# Side-chain substitutions in an antibody Fv against 8-oxo-dGTP diphosphatase

The site on this 8-oxo-dGTP diphosphatase from Alteromonadales mixes basic, acidic and nonpolar side chains. A binder must therefore accommodate both signs of charge while covering the hydrophobic surface between them. All structures and binding effects described here were computed, and none was measured.

Target sequence: MQQQTISIAIVRNHHEQFLISRRQAGQHLAGKWEFPGGKVENGETTENAMIRELKEEVGLTAIDYQLFDALDFQYDELHLSLHFYLVTTFAYDAVAQEGQVIKWVSGAELTEYDFPKANMSVIRRLL

Starting Fv: VH: QVQLQQSGPDVVRPGVSVKISCKGSGYTFTDRAIHWVKQSHAKSLEWIGVIDLEFDEIKYNQKFKGKAAITVDKSSSTAYLELARLTSEDSAIYYCASSHSLGLLIYWGQGTSVTVSS VL: DIVLTQSPATLSVTPGDSVSLSCRASQTIDEELHWYQQKSHESPRLLIKYADVSESGIPSRFSGSGSGTDFTLSINSVETEDFGMYFCQQNYDDPITFGAGTKLELK

Predicted starting complex, target first:
Amino acid sequence: MQQQTISIAIVRNHHEQFLISRRQAGQHLAGKWEFPGGKVENGETTENAMIRELKEEVGLTAIDYQLFDALDFQYDELHLSLHFYLVTTFAYDAVAQEGQVIKWVSGAELTEYDFPKANMSVIRRLL
Amino acid sequence: QVQLQQSGPDVVRPGVSVKISCKGSGYTFTDRAIHWVKQSHAKSLEWIGVIDLEFDEIKYNQKFKGKAAITVDKSSSTAYLELARLTSEDSAIYYCASSHSLGLLIYWGQGTSVTVSS
Amino acid sequence: DIVLTQSPATLSVTPGDSVSLSCRASQTIDEELHWYQQKSHESPRLLIKYADVSESGIPSRFSGSGSGTDFTLSINSVETEDFGMYFCQQNYDDPITFGAGTKLELK
């Protein structure tokens, strides 16, 4: 059994819109939408992983943020520990840096998008 | 406002192919997936497949492989469903539906009736 | 394929009655269950998504509940415009499947 810790940035702008991205074809969970995020590296806090991944994926620097939710999810042979940070103040403009599609969407629109099922409980709490 | 306008009804003989169109308007056509659904005489709904217009990927219900072909013309904002070698079991109403989701069918076309008559 | 079993097949009611429509999945589908209404000679209309989230513009008398395998669409105080077919749909696993429908009709 493998275990991974994942740190996730739920970015909300001053228009109450959330930043989401869509994975490229041929990647794991292709065709689903997600929030920016990635694996916590050895010796890295979940906070610092969120900050690093947000900058790497979309070029944003998180300024004001807090842990919003943390949950565990069993996926076949993989146990995921997910840490969701709500980011409400950030520097720079979002630019896709990994060839993904990015969008800013309202909370009302979030339920029209396909997300991995691990994210659905968090999305319901955001609304 | 999202709108899907489908082609008119077809009455055809067995063994012929038909091609149904679904024209989208009121949104950026490539922002949404297009699903196709069959509704037979018993009112039952069967999902035929979906095209993901952002990545140009098509998924079919296995039941319809070899029967249905989904294509798109992005320049005219039109998706197509072609049904091959029609039999009386293909007589149905065919719907297109649009969504940001590969799993939700939010905006529906008006439906296209196909009648296979010997 | 995931089979969705709807019951009853037909529900005969008087306007003002409150009713519940059942949808049962052949395996767990978490909350990936959606409800559609289809009136006579119309296209289906999304009512409830993700088991309990109302689509925009849907009257408050419609509500959904359930998770896992057992799901319910509730209609409080049926109105005459509510008569028609009701379908459940899952997207937990491919292919997308629908239930056979429940017909809501005037008694």
């Amino acid at each position: 059994m493998q275990q991974q810790t994942i740190s996730i940035a739920i970015v909300r702008n001053h228009h109450e819109q959330f930043l989401i991205s869509r994975r490229q074809a041929g990647q794991h969970l292709a065709g689903k939408w997600e929030f920016p995020g990635g694996k916590v590296e050895n010796g890295e806090t979940t906070e610092n992983a969120m900050i690093r991944e947000l900058k790497e994926e979309v070029g944003l620097t998180a300024i004001d943020y807090q842990l919003f939710d943390a949950l565990d999810f069993q996926y076949d042979e993989l146990h995921l520990s997910l840490h969701f940070y709500l980011v409400t103040t950030f520097a720079y403009d979002a630019v896709a840096q990994e060839g993904q599609v990015i969008k800013w969407v309202s909370g009302a629109e979030l339920t029209e998008y396909d997300f991995p099922k691990a994210n659905m409980s968090v999305i319901r709490r955001l609304l | 406002q999202v709108q899907l306008q489908q082609s008119g009804p077809d009455v055809v003989r067995p063994g012929v192919s038909v091609k149904i169109s679904c024209k989208g308007s009121g949104y950026t056509f490539t922002d949404r997936a297009i699903h196709w659904v069959k509704q037979s005489h018993a009112k039952s709904l069967e999902w035929i497949g979906v095209i993901d217009l952002e990545f140009d990927e098509i998924k079919y219900n296995q039941k319809f492989k070899g029967k249905a072909a989904i294509t798109v013309d992005k320049s005219s904002s039109t998706a197509y469903l072609e049904l091959a070698r029609l039999t009386s079991e293909d007589s149905a109403i065919y719907y297109c539906a649009s969504s940001h989701s590969l799993g939700l069918l939010i905006y529906w076309g008006q439906g296209t009736s196909v009648t296979v008559s010997s | 394929d995931i089979v969705l079993t709807q019951s009853p097949a037909t529900l005969s009611v008087t306007p003002g009655d409150s009713v519940s429509l059942s949808c049962r999945a052949s395996q767990t589908i978490d909350e990936e269950l959606h409800w559609y209404q289809q009136k006579s000679h119309e296209s289906p209309r999304l009512l409830i998504k993700y088991a309990d989230v109302s689509e925009s513009g849907i009257p408050s008398r419609f509500s959904g509940s359930g998770s896992g395998t057992d799901f319910t669409l509730s209609i409080n105080s049926v109105e005459t415009e509510d008569f028609g077919m009701y379908f459940c749909q899952q997207n937990y696993d491919d292919p997308i499947t629908f239930g056979a429908g429940t017909k809501l009709e005037l008694k």

Heavy- and light-chain residues carry the prefixes H: and L:, and target residues carry none. Numbering is sequential along each chain. Each trial was built on, and compared with, the best design so far, called the template.

Initially, H:D52 and H:E54 formed salt bridges with R22, while H:F55 packed against R22 and Q24. CDR-H3 lay along E112, Y113 and D114. The light chain met T111, K117, M120 and R124.

## Trial 1: H:E57W/H:H100W/L:E31Q

H:E57W/H:H100W/L:E31Q was predicted to impair binding greatly. In the template, H:H100 packed against E112 and Y113, L:E31 lay against R124, and H:E57 grazed A25. The variant could not be placed reliably, so crowding by the tryptophans remained conjecture.

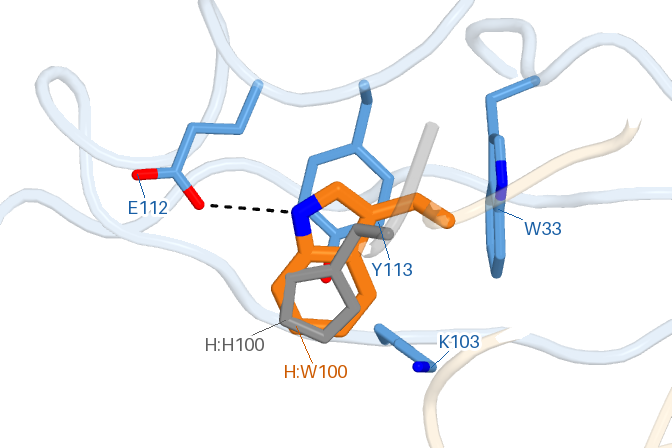
H:H100W near W33, K103, E112 and Y113, with the old side chain gray, the new one orange and target residues blue. Dashes in these pictures mark polar contacts in a single prediction; some don't hold up in repeat predictions, and the text doesn't count them.

## Trial 2: H:F55P/H:E57L/L:D52H

A large loss of binding was predicted for H:F55P/H:E57L/L:D52H. No dependable pose emerged. Proline removed the aromatic ring covering R22 and Q24 and may have distorted CDR-H2, whereas the other replaced residues had made only marginal contacts.

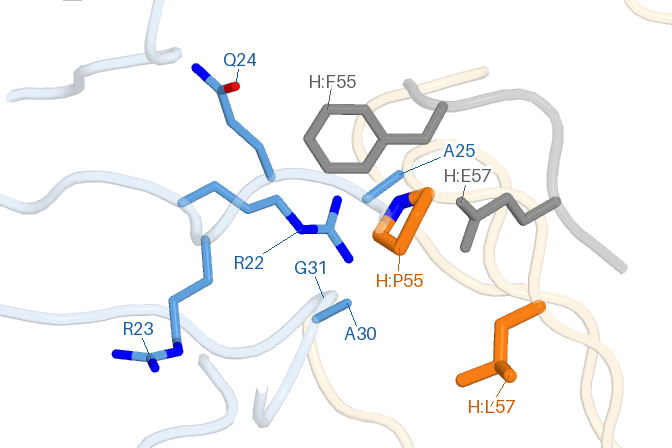
H:F55P/H:E57L near target residues R22 to A25, A30 and G31.

## Trial 3: H:D52E

H:D52E was predicted to impair binding. The aspartate had paired with R22 from CDR-H2. Glutamate kept the charge but gave no reliable pose, suggesting that the extra methylene misplaced the carboxylate.

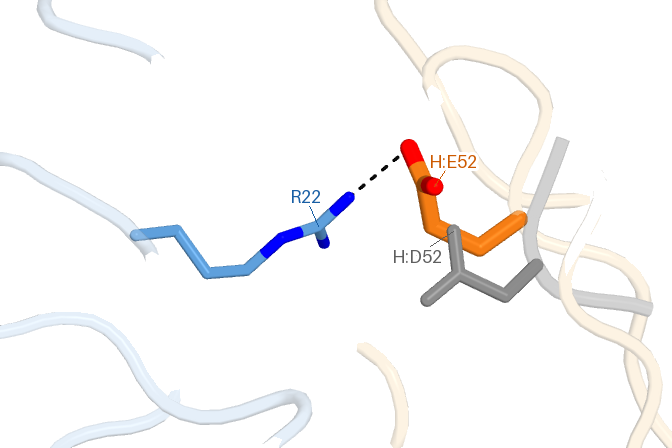
H:D52E beside R22.

## Trial 4: H:D52W

With H:D52W, predicted binding weakened. Tryptophan removed the charge facing R22, added bulk and again left the pose uncertain. Both replacements were consistent with a need for a short acidic side chain.

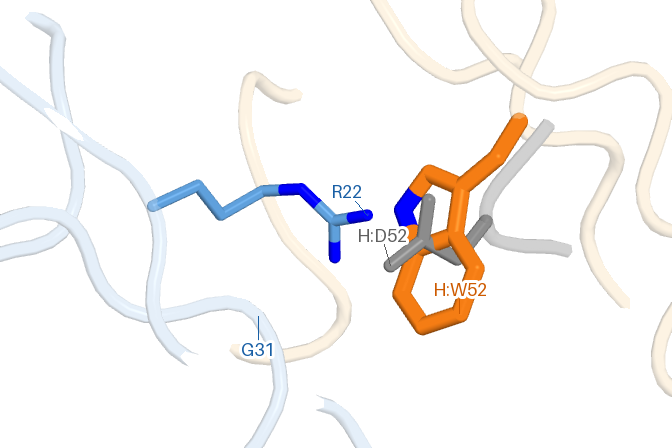
H:D52W beside R22 and G31.

## Trial 5: L:V53I

L:V53I was predicted to improve binding. This CDR-L2 valine had only brushed T111, whereas isoleucine packed against L127, probably because its additional carbon extended the nonpolar contact. H:F55 also gained packing against A30. The variant became the template, in which L:D52 formed a salt bridge with R124.

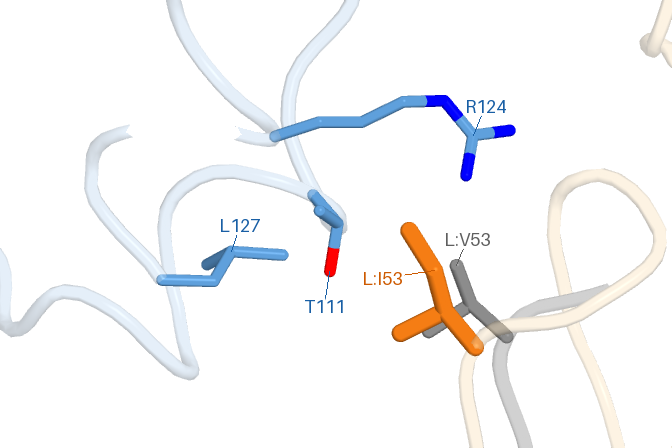
L:V53I among T111, R124 and L127.

## Trial 6: H:E54W/L:E31D/L:Y50I

The combination H:E54W/L:E31D/L:Y50I impaired predicted binding. H:W54 exchanged the R22 salt bridge for packing against R22 and V101, and L:D31 paired with R124. L:I50 preserved the tyrosine's contacts with T111, M120 and R124. Further salt bridges formed with K103 and K117, although H:F55 left A30. These contacts did not readily explain the decline.

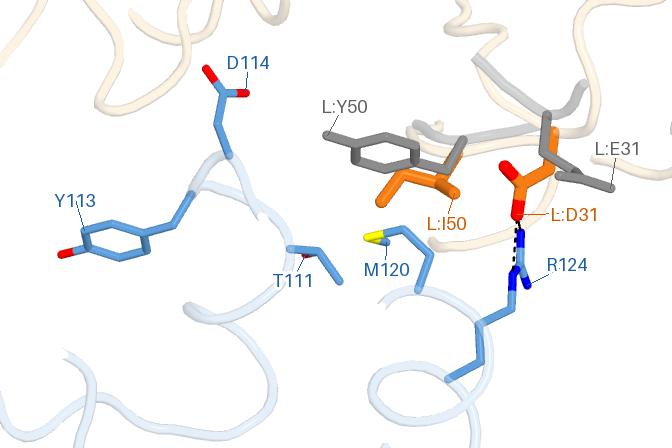
L:Y50I/L:E31D near T111, Y113, D114, M120 and R124.

## Trial 7: H:S99N/H:L102T/L:E31M

For H:S99N/H:L102T/L:E31M, the prediction was a severe impairment of binding. H:T102 lost the leucine's backbone hydrogen bond to D114, and H:S101 lost its backbone bond to E112, suggesting that CDR-H3 had loosened. L:M31 packed against R124, but the salt bridge between L:D30 and K117 disappeared.

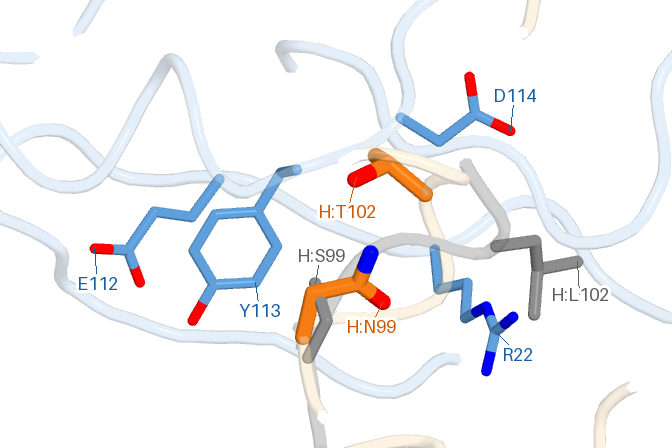
H:L102T/H:S99N near R22, E112, Y113 and D114.

## Trial 8: H:L102I/H:L104K/L:I53L

H:L102I/H:L104K/L:I53L was expected to impair binding. Where leucine had made little contact, H:K104 formed a salt bridge with D114 and hydrogen bonds to the backbone of T111 through Y113. However, the pose shifted, H:I102 traded the D114 hydrogen bond for packing against L29, and L:L53 met R124 instead of L127. The new polar contacts apparently did not offset the rearrangement.

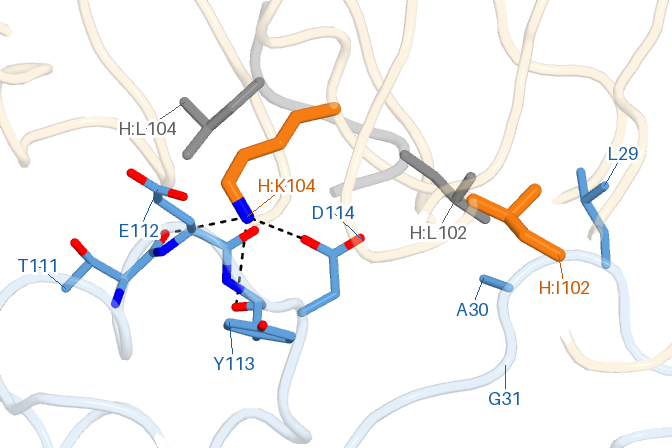
H:L104K/H:L102I near L29 to G31 and T111 to D114.

## Trial 9: H:H100D/H:L102R/L:D30Y

Predicted binding fell sharply with H:H100D/H:L102R/L:D30Y. No credible pose remained. The replaced residues had contacted E112 and Y113, D114, and K117, respectively. Placing aspartate near E112 and removing the acid opposite K117 were both plausible causes.

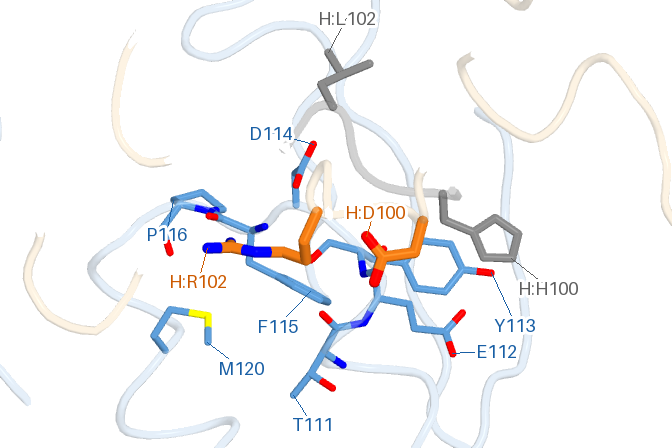
H:L102R/H:H100D laid onto the template's pose, near T111 to P116 and M120.

## Trial 10: L:K49Y/L:D52H/L:E55K

L:K49Y/L:D52H/L:E55K was predicted to weaken binding. Framework residue L:K49 had packed against and hydrogen-bonded to T111. In a shifted pose, the tyrosine bonded to the T111 backbone and leaned on M120. L:K55 removed a like-charge approach to E112 but scarcely reached it, while L:H52 lost the R124 salt bridge.

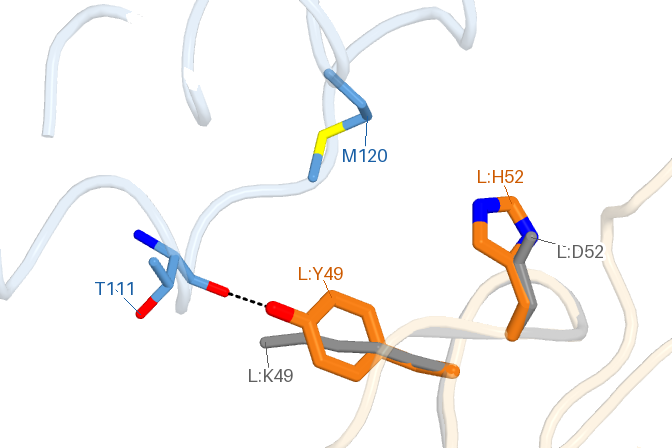
L:K49Y/L:D52H near T111 and M120, with the old binder laid onto the new pose.

## Trial 11: L:K49N

On its own, L:K49N impaired predicted binding. Asparagine made no persistent target contact, and the pose shifted as in the preceding trial, with H:F55 leaving A30 and G31. Since both replacements accompanied a shift, lysine's long, flexible side chain probably helped position the Fv at T111.

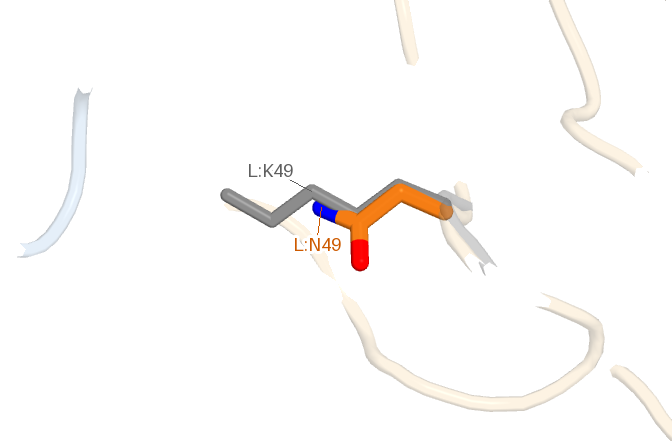
L:K49N with the old binder laid onto the new pose and no target residue close enough to draw.

## Trial 12: L:E31L/L:Y50F/L:D52S

A large impairment of binding was computed for L:E31L/L:Y50F/L:D52S. L:F50 still packed against M120 but lost T111 and the backbone hydrogen bond with R124. L:S52 could not maintain the salt bridge to that arginine. Removing two nearby acids probably left R124 poorly complemented.

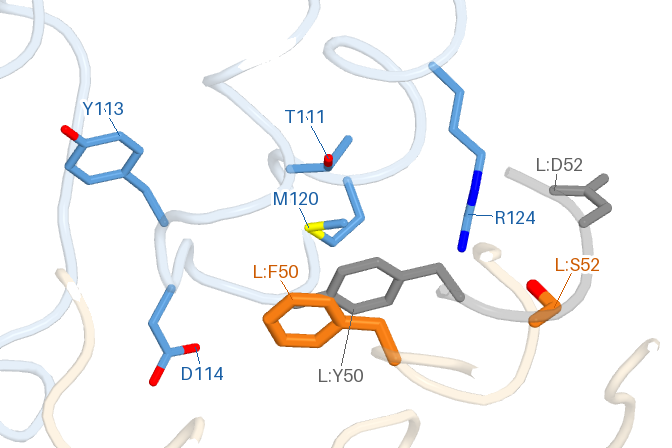
L:Y50F/L:D52S near T111, Y113, D114, M120 and R124.

## Trial 13: H:A33N/H:E54M/H:L104I

H:A33N/H:E54M/H:L104I improved predicted binding. H:M54 gave up the R22 salt bridge and packed against W33 and V101, a patch that may suit flexible methionine better than glutamate or rigid tryptophan. H:N33 made no lasting contact and H:I104 only grazed T111, but no substitution was tested separately. Elsewhere, H:E57 gained a hydrogen bond to Q24, and L:I53 moved from L127 to R124. All three substitutions entered the template.

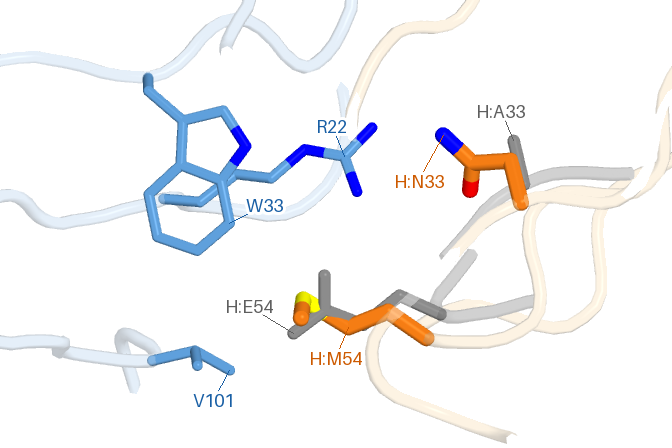
H:E54M/H:A33N near R22, W33 and V101.

## Trial 14: H:E57S/L:Y50W/L:E55H

Binding was predicted to improve with H:E57S/L:Y50W/L:E55H. L:W50 retained the M120 packing and the backbone hydrogen bond with R124, while H:S57 relinquished the bond to Q24. L:H55 removed a negative charge close to E112. Reduced repulsion or the larger ring over M120 could have contributed. This variant became the template.

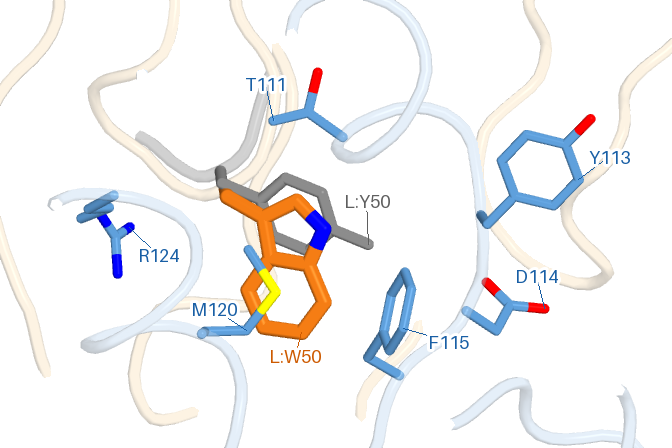
L:Y50W near T111, Y113 to F115, M120 and R124.

## Trial 15: H:D31N/H:R32K/L:D30E

H:D31N/H:R32K/L:D30E was predicted to impair binding severely. L:E30 kept the K117 salt bridge but lost its packing there. In CDR-H1, H:N31 lost a faint contact with K103, and H:K32 approached that lysine, probably causing repulsion. The CDR-H3 hydrogen bonds to D114 were also lost or rearranged.

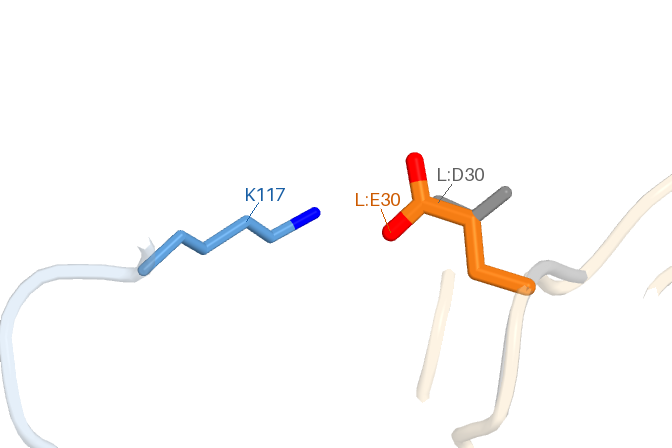
L:D30E beside K117, with the old binder laid onto the new pose.

## Trial 16: H:S101G/L:W50Y/L:H55Q

With H:S101G/L:W50Y/L:H55Q, predicted binding was much poorer. Glycine removed the serine's hydrogen bond to D114, and H:H100 lost its bond to Y113. L:Y50 kept the tryptophan's contacts and added a bond to the Y113 backbone, while L:Q55 remained peripheral. A less firmly held CDR-H3 was a plausible explanation.

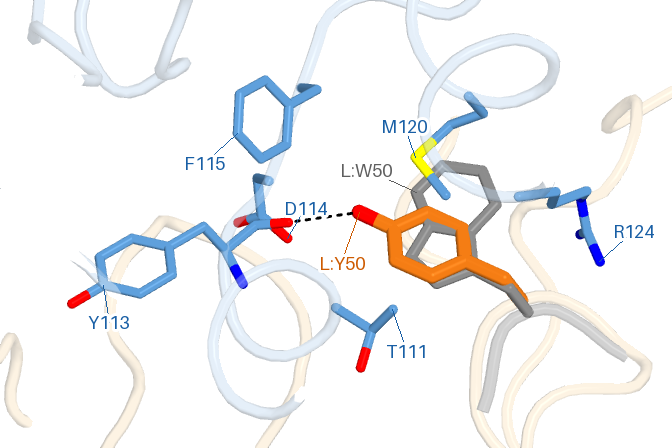
L:W50Y near T111, Y113 to F115, M120 and R124.

## Trial 17: H:R32P/H:G103A/L:W50E

The predicted effect of H:R32P/H:G103A/L:W50E was a large loss of binding. In a shifted pose, L:E50 left M120 and R124 and paired with K32, but sat near the like-charged D114. H:P32 and H:A103 made little or no contact, and CDR-H3 lost hydrogen bonds to Y113 and D114. A carboxylate appeared ill suited to covering M120.

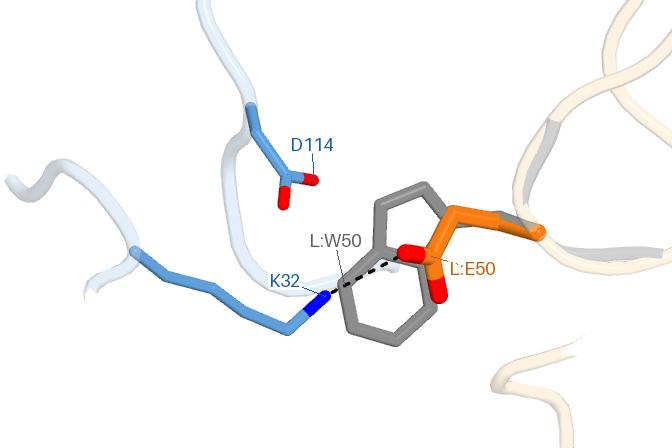
L:W50E near K32 and D114, with the old binder laid onto the new pose.

## Final design

The best design came from trial 14 and carried H:A33N/H:E54M/H:E57S/H:L104I/L:Y50W/L:V53I/L:E55H. Its modelled interface was confident, and it was predicted to bind far better than the starting Fv.

Final Fv: VH: QVQLQQSGPDVVRPGVSVKISCKGSGYTFTDRNIHWVKQSHAKSLEWIGVIDLMFDSIKYNQKFKGKAAITVDKSSSTAYLELARLTSEDSAIYYCASSHSLGILIYWGQGTSVTVSS VL: DIVLTQSPATLSVTPGDSVSLSCRASQTIDEELHWYQQKSHESPRLLIKWADISHSGIPSRFSGSGSGTDFTLSINSVETEDFGMYFCQQNYDDPITFGAGTKLELK

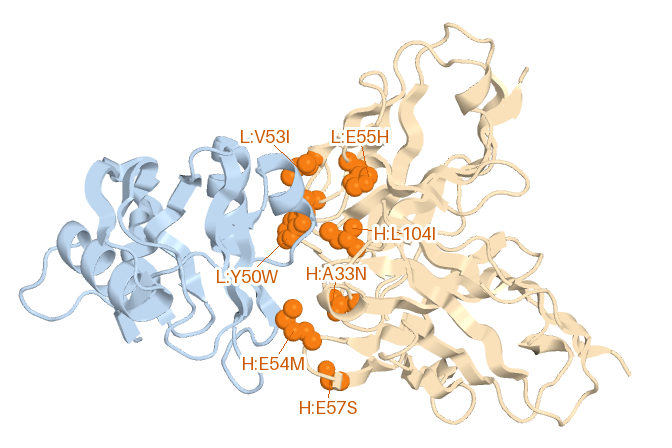
The final complex, with the target pale blue, the binder pale orange and side chains differing from the start shown as orange spheres.

## What the predictions favored

Single substitutions gave the clearest guidance, favoring a short acid at H:52 opposite R22, lysine at L:49 against T111, and isoleucine at L:53, which finally packed against T111, R124 and L127.

Grouped substitutions supported the remaining preferences less directly. H:H100, H:S101 and H:L102 held E112 through D114 by packing and hydrogen bonds, and every variant altering them had poorer predicted binding. Aspartates at L:30 and L:52 complemented K117 and R124. Nonpolar side chains suited the remaining surface: methionine at H:54 against W33 and V101, phenylalanine at H:55 against R22 and Q24, and tryptophan at L:50 over M120.

The predictions argued against enlarging H:D52, disturbing CDR-H3's hydrogen bonds, stripping acids from around R124 and placing like charges near E112, D114 or K103. New salt bridges were not sufficient, and every variant that shifted the pose was predicted to bind less well.